# Shaping a minibinder for a rhodanese domain-containing protein

A phenylalanine in a loop offers an aromatic ring at a site that is otherwise rich in polar and charged side chains. It belongs to our target, a rhodanese domain-containing protein from Flavobacteriaceae.

Target sequence: MKNYIVLSLLFVFVSCTSQEKKPIQVVQNVSVEEFNKMIAQKGTQLVDVRTPTEFKAGHLEKAKLINIFDKDFEEQSLKVLDKSKPVYVYCRSGGRSANAAEIYKKAGFTKVYNLVGGYGAWSAKKLKTIK

Starting minibinder, 73 residues: PVSPRMFRSALEDLFDLVREAVQKGASREEARAEFRELLGEMPEETKARILSPEALFAAYFRRAREELRRARQ

Modelled complex:
């Protein structure tokens, strides 16, 4: 009777621990509210990966424009970004910047934050933008 | 060649642009102009995979209009 209960608990423990242990992701998708708080810190590396036309129509304050459609996108990024620091990326709706984030991960960045819903979600919340 | 993920992302950007234009009350011609401008800024490999840009726009405009109607109900 008692031995079966102990064996049953051991099997449950092994199964649970193997499923709960996952590595921390280099790329993290964050909400507009979280993104806004994070980029408020001084020295934040904020990248708009949209086109120049989209950028001129409105962008986040202090964003660097690095167009993901440029053939040398990664080279441009590595000239101005520090891999040892977090980088915050956004695009129109989150798709292009998710791709940019994977490029940065492969390039050796260890903390990359992608804005969920992109510029569209940001502007819908009436947060500050510039032209 | 462009990766499937990059191509799906391009299609999503084109649809989101049309949806936003429709939500702001853009005419069909205004939405098409925005669609063509963004598409024109995309890589040649991406554009080459879009067999009929006009047919794609028409489908996206129709879907964006339908989504707006359902949201107002």
């Amino acid at each position: 009777m008692k031995n079966y209960i102990v064996l049953s608990l051991l099997f449950v423990f092994v199964s649970c621990t193997s499923q709960e242990k996952k590595p921390i992701q280099v790329v993290q998708n964050v909400s507009v509210e979280e993104f806004n708080k994070m980029i408020a810190q001084k020295g934040t590396q904020l990248v708009d990966v949209r086109t120049p036309t989209e950028f001129k129509a409105g962008h986040l304050e202090k964003a660097k424009l690095i167009n993901i459609f440029d053939k040398d996108f990664e080279e441009q990024s590595l000239k101005v970004l520090d891999k040892s620091k977090p980088v915050y990326v956004y695009c129109r709706s989150g798709g292009r910047s998710a791709n940019a984030a994977e490029i940065y991960k492969k390039a050796g960045f260890t903390k990359v934050y992608n804005l969920v819903g992109g510029y569209g979600a940001w502007s819908a919340k009436k947060l500050k933008t510039i032209k | 060649p462009v990766s499937p993920r990059m191509f799906r992302s391009a299609l999503e950007d084109l649809f989101d642009l049309v949806r936003e234009a429709v939500q702001k009350g853009a005419s069909r011609e205004e939405a098409r102009a925005e669609f063509r401008e963004l598409l024109g800024e995309m890589p040649e490999e991406t554009k080459a995979r879009i067999l009929s840009p006009e047919a794609l726009f028409a489908a996206y405009f129709r879907r964006a209009r339908e989504e707006l109607r359902r949201a107002r109900q």

All structures and binding effects here are predicted by computation, not measured in a laboratory.

On helix 1 of the starting binder, Arg5 and Met6 meet target Asn99, while Asp13, Asp16, Leu17 and Glu20 face a patch formed by target Arg92, Ser93 and Arg96. On helix 2, Leu38 rests against target Glu54, and Glu41 hydrogen-bonds to target Thr51 and Thr53. In the following loop, Met42 and Pro43 lie against target Phe69.

Each candidate is made by mutating the current lead, the best binder so far.

## Around target Phe69 and the rim of the site

The first candidate combines Ala10→Met in helix 1 with Ser52→Asp in a loop. Per the model, the pair probably boosts affinity for the target. Binder Ala10 has no lasting contact, whereas the longer, flexible methionine reaches target Phe69, a good partner for a nonpolar side chain. Position 52 has no steady partner before or after.

Elsewhere, binder Met6 gains contact with target Ile68, and binder Glu41 adds a hydrogen bond to the backbone of target Thr53. Met10 is the likelier contributor, but the mutations are not tested separately. Both are carried forward.

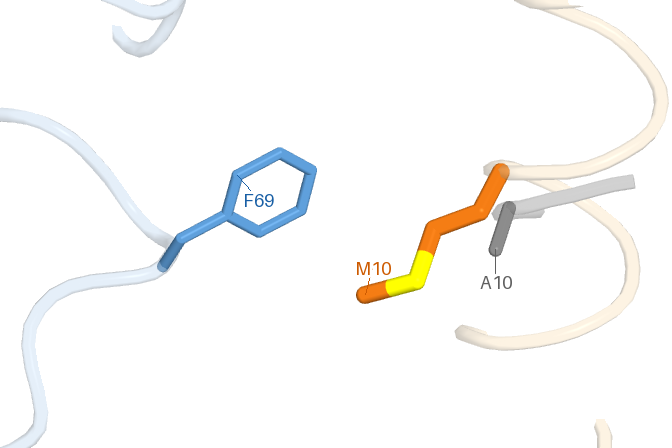
Ala10→Met beside target Phe69, with the old side chain in gray, the new one in orange and the target residue in blue. Only one of the repeated predictions is pictured each time, with dashes for its possible hydrogen bonds; the text follows the consensus of the predictions, so the two can differ.

The Glu34→Lys variant is predicted to engage the target more strongly than the current lead does. Neither side chain at this helix 2 position makes a steady target contact, so direct contacts do not explain the gain. Binder Asp16 does acquire a salt bridge to target Arg92, which may reflect an indirect effect of the charge reversal. Lys34 joins the current lead.

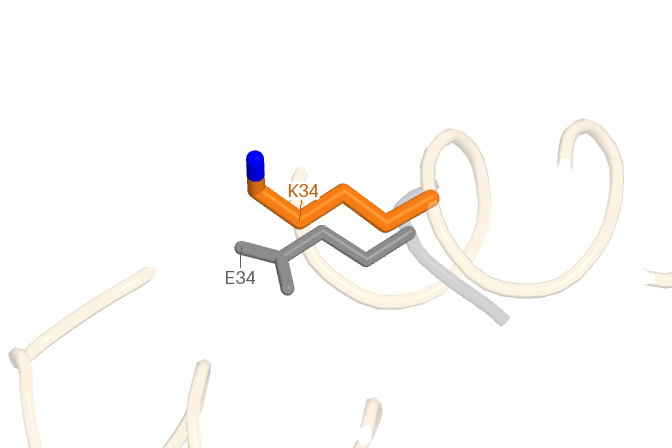
Glu34→Lys on the binder, with no target residue near enough to be drawn.

For the candidate with Ser3→Leu in the opening loop and Arg5→Tyr in helix 1, the computed strength of binding shrinks. In the current lead, Ser3 only grazes target Asn99, and Arg5 lightly brushes target Ala98 and Asn99. The new leucine settles against target Ile68, but the tyrosine finds no stable partner. The added hydrophobic contact apparently cannot offset whatever else the pair costs, and neither mutation is kept.

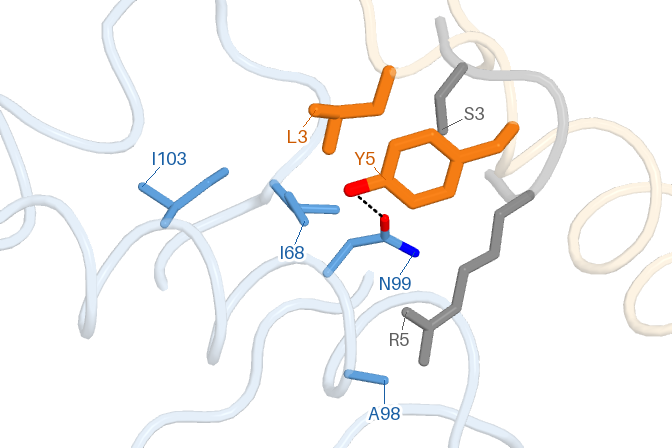
Ser3→Leu and Arg5→Tyr with target Ile68, Ala98, Asn99 and Ile103.

## Around target Thr51 and Thr53

Taken together, Glu37→Arg and Glu41→His, both in helix 2, appear to disfavor predicted binding strongly. Beforehand, binder Glu37 lies against target Thr53, while binder Glu41 hydrogen-bonds to target Thr51 and to both the side chain and backbone of Thr53. A carboxylate suits this cluster of hydroxyl and amide donors, and histidine may be unable to reproduce the arrangement. The variant cannot be placed reliably on the target, so its contacts are unknown. It is set aside.

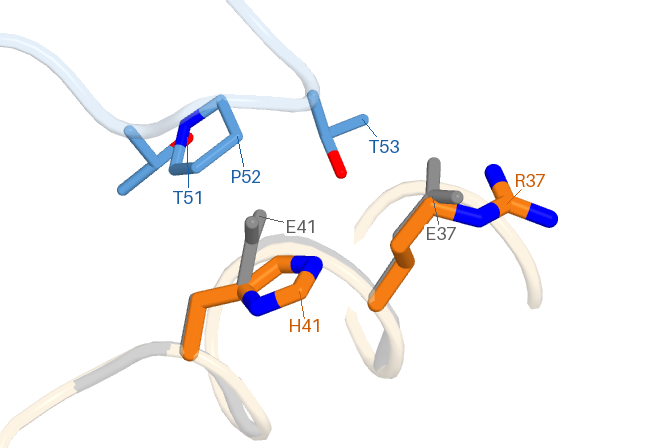
Glu41→His and Glu37→Arg laid onto the earlier design's pose, near target Thr51, Pro52 and Thr53.

With Arg5→Asn and Glu37→Ile in place, modelled binding rises. Binder position 5 remains marginal, just brushing target Asn99. Ile37 lies against target Thr53 as the glutamate did, and its branched hydrocarbon may be a better match for the threonine's methyl group. The contacts change little, so the gain cannot be assigned to either mutation. Both enter the current lead.

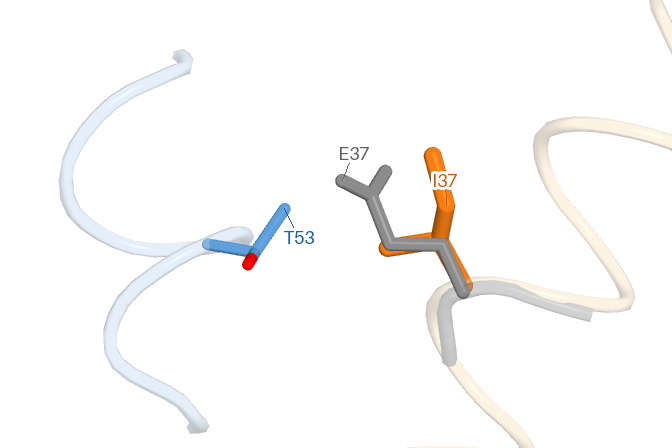
Glu37→Ile next to target Thr53.

The next candidate pairs Glu20→Leu in helix 1 with Glu41→Asp in helix 2. Per the model, this probably lowers affinity by a wide margin. Leucine cannot preserve the salt bridge from binder Glu20 to target Arg92 and hardly reaches that residue. Aspartate, a methylene shorter than glutamate, still touches target Thr51 but loses the hydrogen bonds to the threonines. Either loss could matter, and the current lead stands.

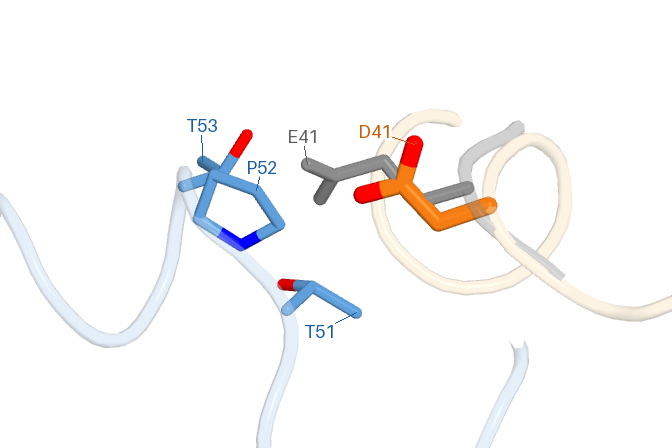
Glu41→Asp with target Thr51, Pro52 and Thr53.

The variant carrying Glu41→Ala and Met42→Asn is expected to engage the target far less strongly than the current lead. Alanine has no side-chain acceptor for the target threonines, and asparagine puts a small polar group where the binder's loop methionine meets target Phe69. No dependable bound arrangement emerges, so this explanation rests on the old contacts alone. The pair is dropped.

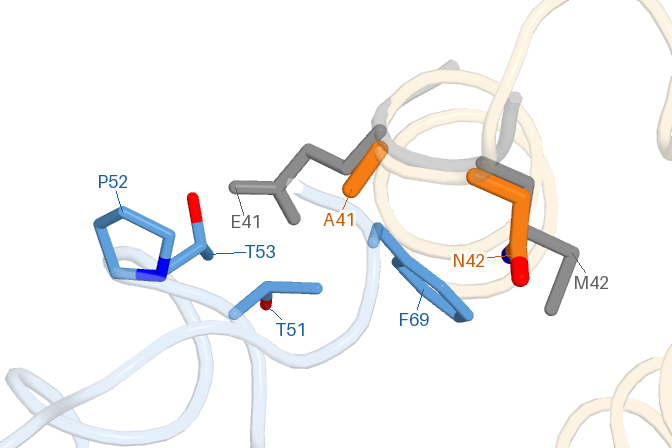
Glu41→Ala and Met42→Asn superimposed on the earlier design's pose, with target Thr51, Pro52, Thr53 and Phe69.

For the candidate with Asp16→Pro and Glu41→Gln, predicted binding strength shrinks sharply. Proline removes the charge that pairs with target Arg92 and, lacking a backbone NH, may distort helix 1. Glutamine keeps the reach of glutamate but offers the target threonines a neutral amide. The binder's placement is uncertain, and the two effects cannot be separated. Neither mutation goes forward.

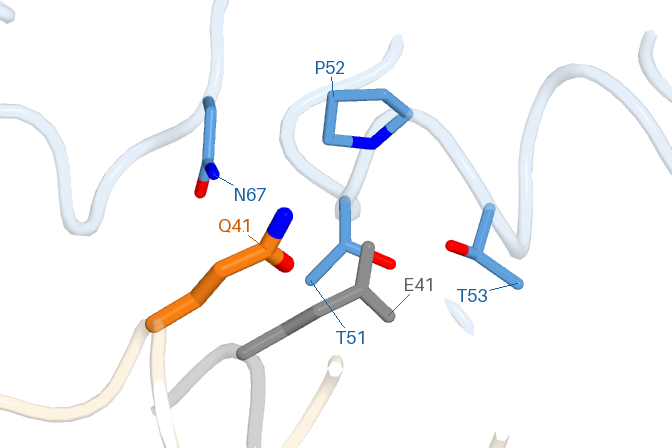
Glu41→Gln among target Thr51, Pro52, Thr53 and Asn67.

## Target Arg92 and its neighbors

Taken as a pair, Asp16→Asn and Leu17→Phe in helix 1 appear to disfavor modelled binding heavily. The neutral Asn16 gives up the salt bridge to target Arg92 and only skims target Ser93. Binder Phe17 rests on Arg92 as the leucine did. Lost charge pairing is a plausible cause, although the bulkier ring may contribute. The current lead is unchanged.

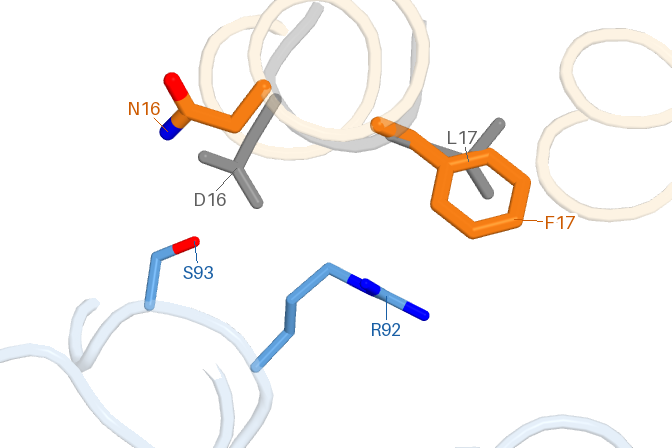
Leu17→Phe and Asp16→Asn beside target Arg92 and Ser93.

With Glu20→Met and Glu41→Asp in place, computed binding falls steeply. Methionine replaces the salt bridge to target Arg92 with a glancing contact. This time binder Asp41 keeps hydrogen bonds to target Thr51 and Thr53, though not the one to the Thr53 backbone. Both Asp41 candidates also remove binder Glu20, so neither tells us the cost of shortening position 41 alone. This one is also discarded.

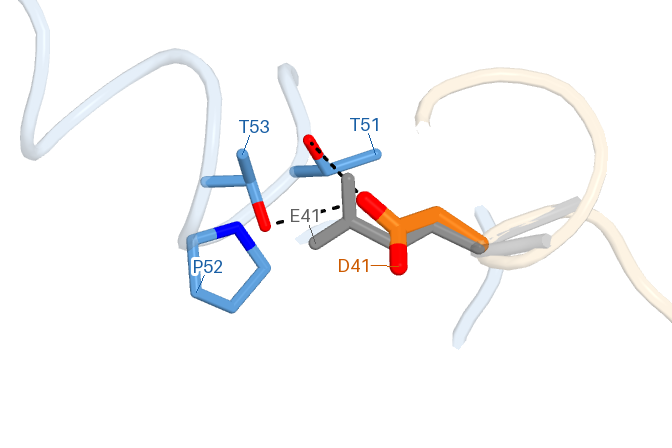
Glu41→Asp facing target Thr51, Pro52 and Thr53.

Next come Asn5→Ser and Leu17→Tyr, both in helix 1, which according to the model probably lower affinity. Ser5 turns a faint contact with target Asn99 into a hydrogen bond. Tyr17 stays against target Arg92 and also reaches target Glu54, adding packing and a hydrogen bond. However, binder Asp16 trades its salt bridge to Arg92 for a backbone hydrogen bond. That trade may outweigh the new contacts, and the pair is not kept.

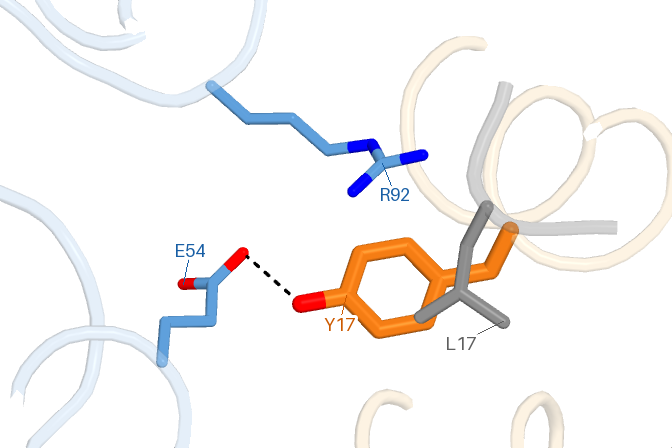
Leu17→Tyr with target Glu54 and Arg92.

## Target Glu54 and the wider face of both helices

The variant with Leu38→Phe in helix 2 and Pro43→Tyr in the loop is predicted to engage the target about as strongly as the current lead. Phe38 keeps the contact with target Glu54 and extends to target Thr51 and Arg96. Tyr43 stays on target Phe69 and hydrogen-bonds to the backbone of target Ile68. Meanwhile, binder Leu17 loses target Arg92, and binder Ile37 loses target Thr53. Gains and losses seem to cancel, and the current lead stays.

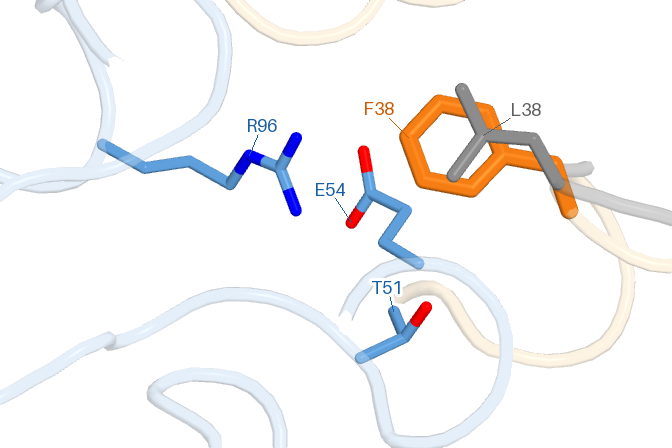
Leu38→Phe near target Thr51, Glu54 and Arg96.

For the Met10→Trp and Glu41→Asn candidate, the expected strength of binding shrinks greatly. Tryptophan is much larger and stiffer than the methionine that meets target Phe69. Asparagine is shorter than the glutamate that reaches the target threonines, and it is uncharged. Either could spoil the fit, but there is no trustworthy model of this complex to inspect. Both are left behind.

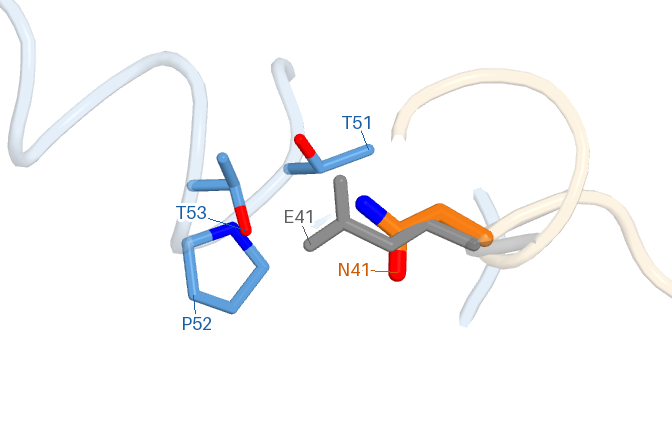
Glu41→Asn placed on the earlier design's pose, beside target Thr51, Pro52 and Thr53.

Taken on its own, Leu38→Met appears to disfavor predicted binding. Both side chains rest against target Glu54, so the contacts do not explain the difference. One possibility is that the flexible methionine fills this space less snugly than leucine. The binder keeps Leu38.

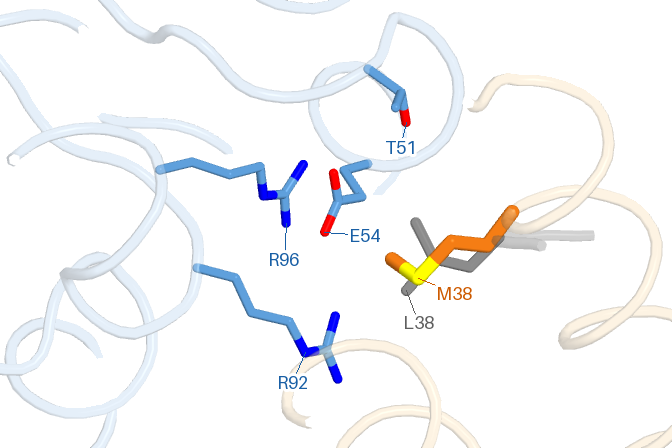
Leu38→Met with target Thr51, Glu54, Arg92 and Arg96.

With Asp13→Gln and Leu17→Val in helix 1, modelled binding falls. Binder Asp13 ordinarily lies against target Arg92, hydrogen-bonds to target Ser93 and forms a salt bridge with target Arg96. The variant docks differently: Gln13 touches target Thr53 and Glu54 and hydrogen-bonds to Arg92, while position 17 moves from target Arg92 to target Phe69. This suggests that the original pair helps set the binder's orientation, and it is retained.

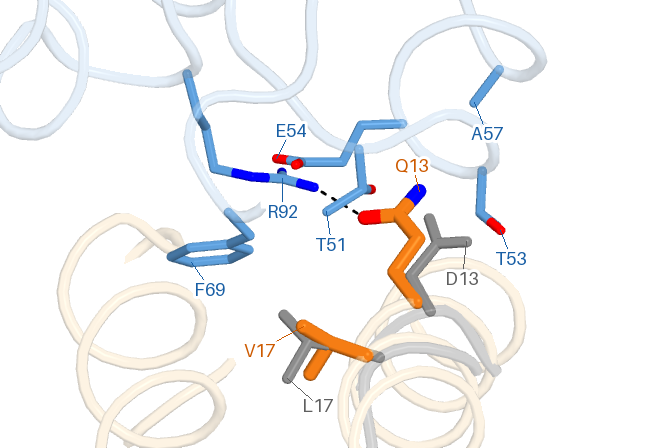
Asp13→Gln and Leu17→Val, with the old binder laid onto the new pose, near target Thr53, Glu54, Phe69 and Arg92.

Per the model, Ile37→Leu with Leu38→Val probably lowers affinity a great deal. Leu37 loses the steady contact with target Thr53, and the shorter Val38 leaves target Glu54 and merely grazes Thr53. Both helix 2 positions remain hydrophobic, which suggests that length and branching matter here too. The candidate is not adopted.

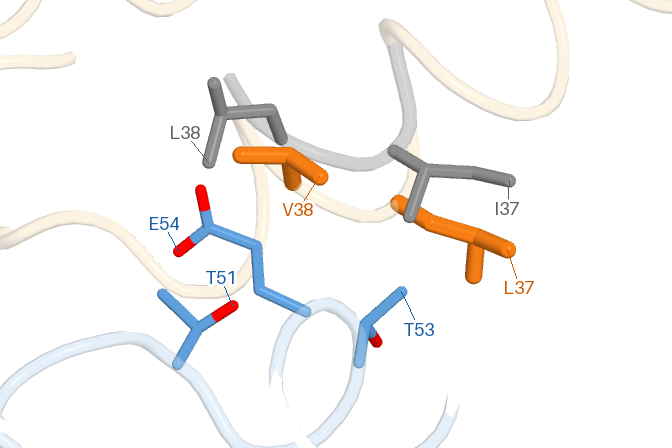
Leu38→Val and Ile37→Leu beside target Thr51, Thr53 and Glu54.

The variant with Glu20→Asp and Met42→Val is computed to engage the target far less strongly than the current lead. Asp20 keeps the negative charge but loses the salt bridge to target Arg92, presumably for lack of reach. Val42 still contacts target Phe69, though with a smaller side chain. Either shortening may contribute, and neither is kept.

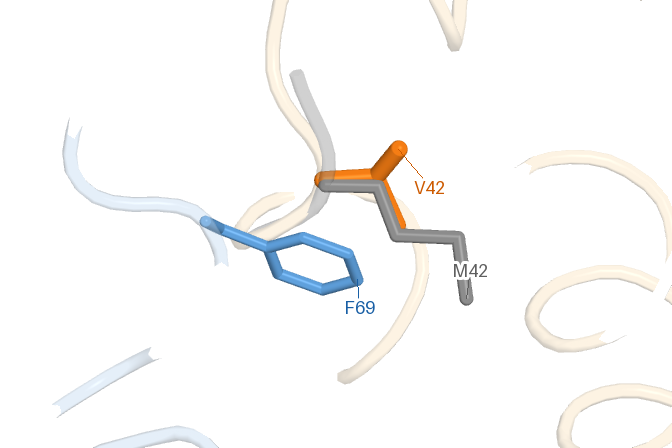
Met42→Val against target Phe69.

## The whole interface

The best design overall carries Arg5→Asn, Ala10→Met, Glu34→Lys, Glu37→Ile and Ser52→Asp. It is predicted to bind far better than the starting binder, and its interface is modelled with confidence.

Final sequence: PVSPNMFRSMLEDLFDLVREAVQKGASREEARAKFRILLGEMPEETKARILDPEALFAAYFRRAREELRRARQ

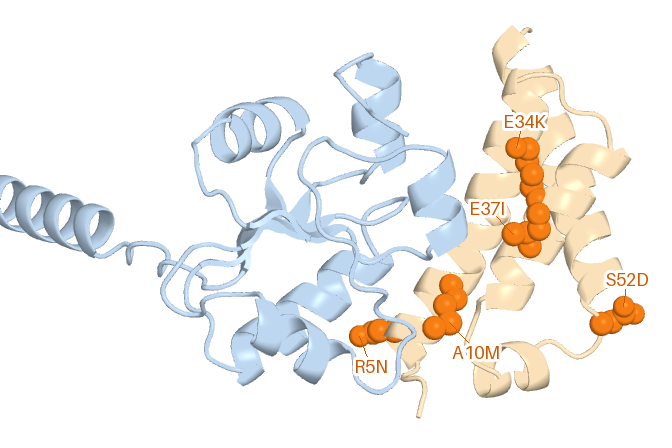
The final complex, with the target in pale blue, the binder in pale orange and side chains that differ from the start as orange spheres.

The predictions favor an acidic face on binder helix 1, with Asp13 meeting target Ser93 and Arg96, and Asp16 and Glu20 pairing with target Arg92. On helix 2, they favor Glu41 for target Thr51 and Thr53. Every candidate that replaces Asp16, Glu20 or Glu41 fares far worse, although each carries two mutations, so no single cost is isolated.

Around these acids, the predictions favor nonpolar binder side chains of suitable shape: Met10, Met42 and Pro43 around target Phe69, Met6 against target Ile68 and Asn99, Leu17 along target Arg92, Ile37 on target Thr53, and Leu38 on target Glu54. Aromatic residues placed together at binder positions 38 and 43 are tolerated without clear gain. The predictions argue against neutralizing or shortening the interface acids, trimming the nonpolar side chains beside them, and accepting new contacts at the price of a salt bridge to target Arg92.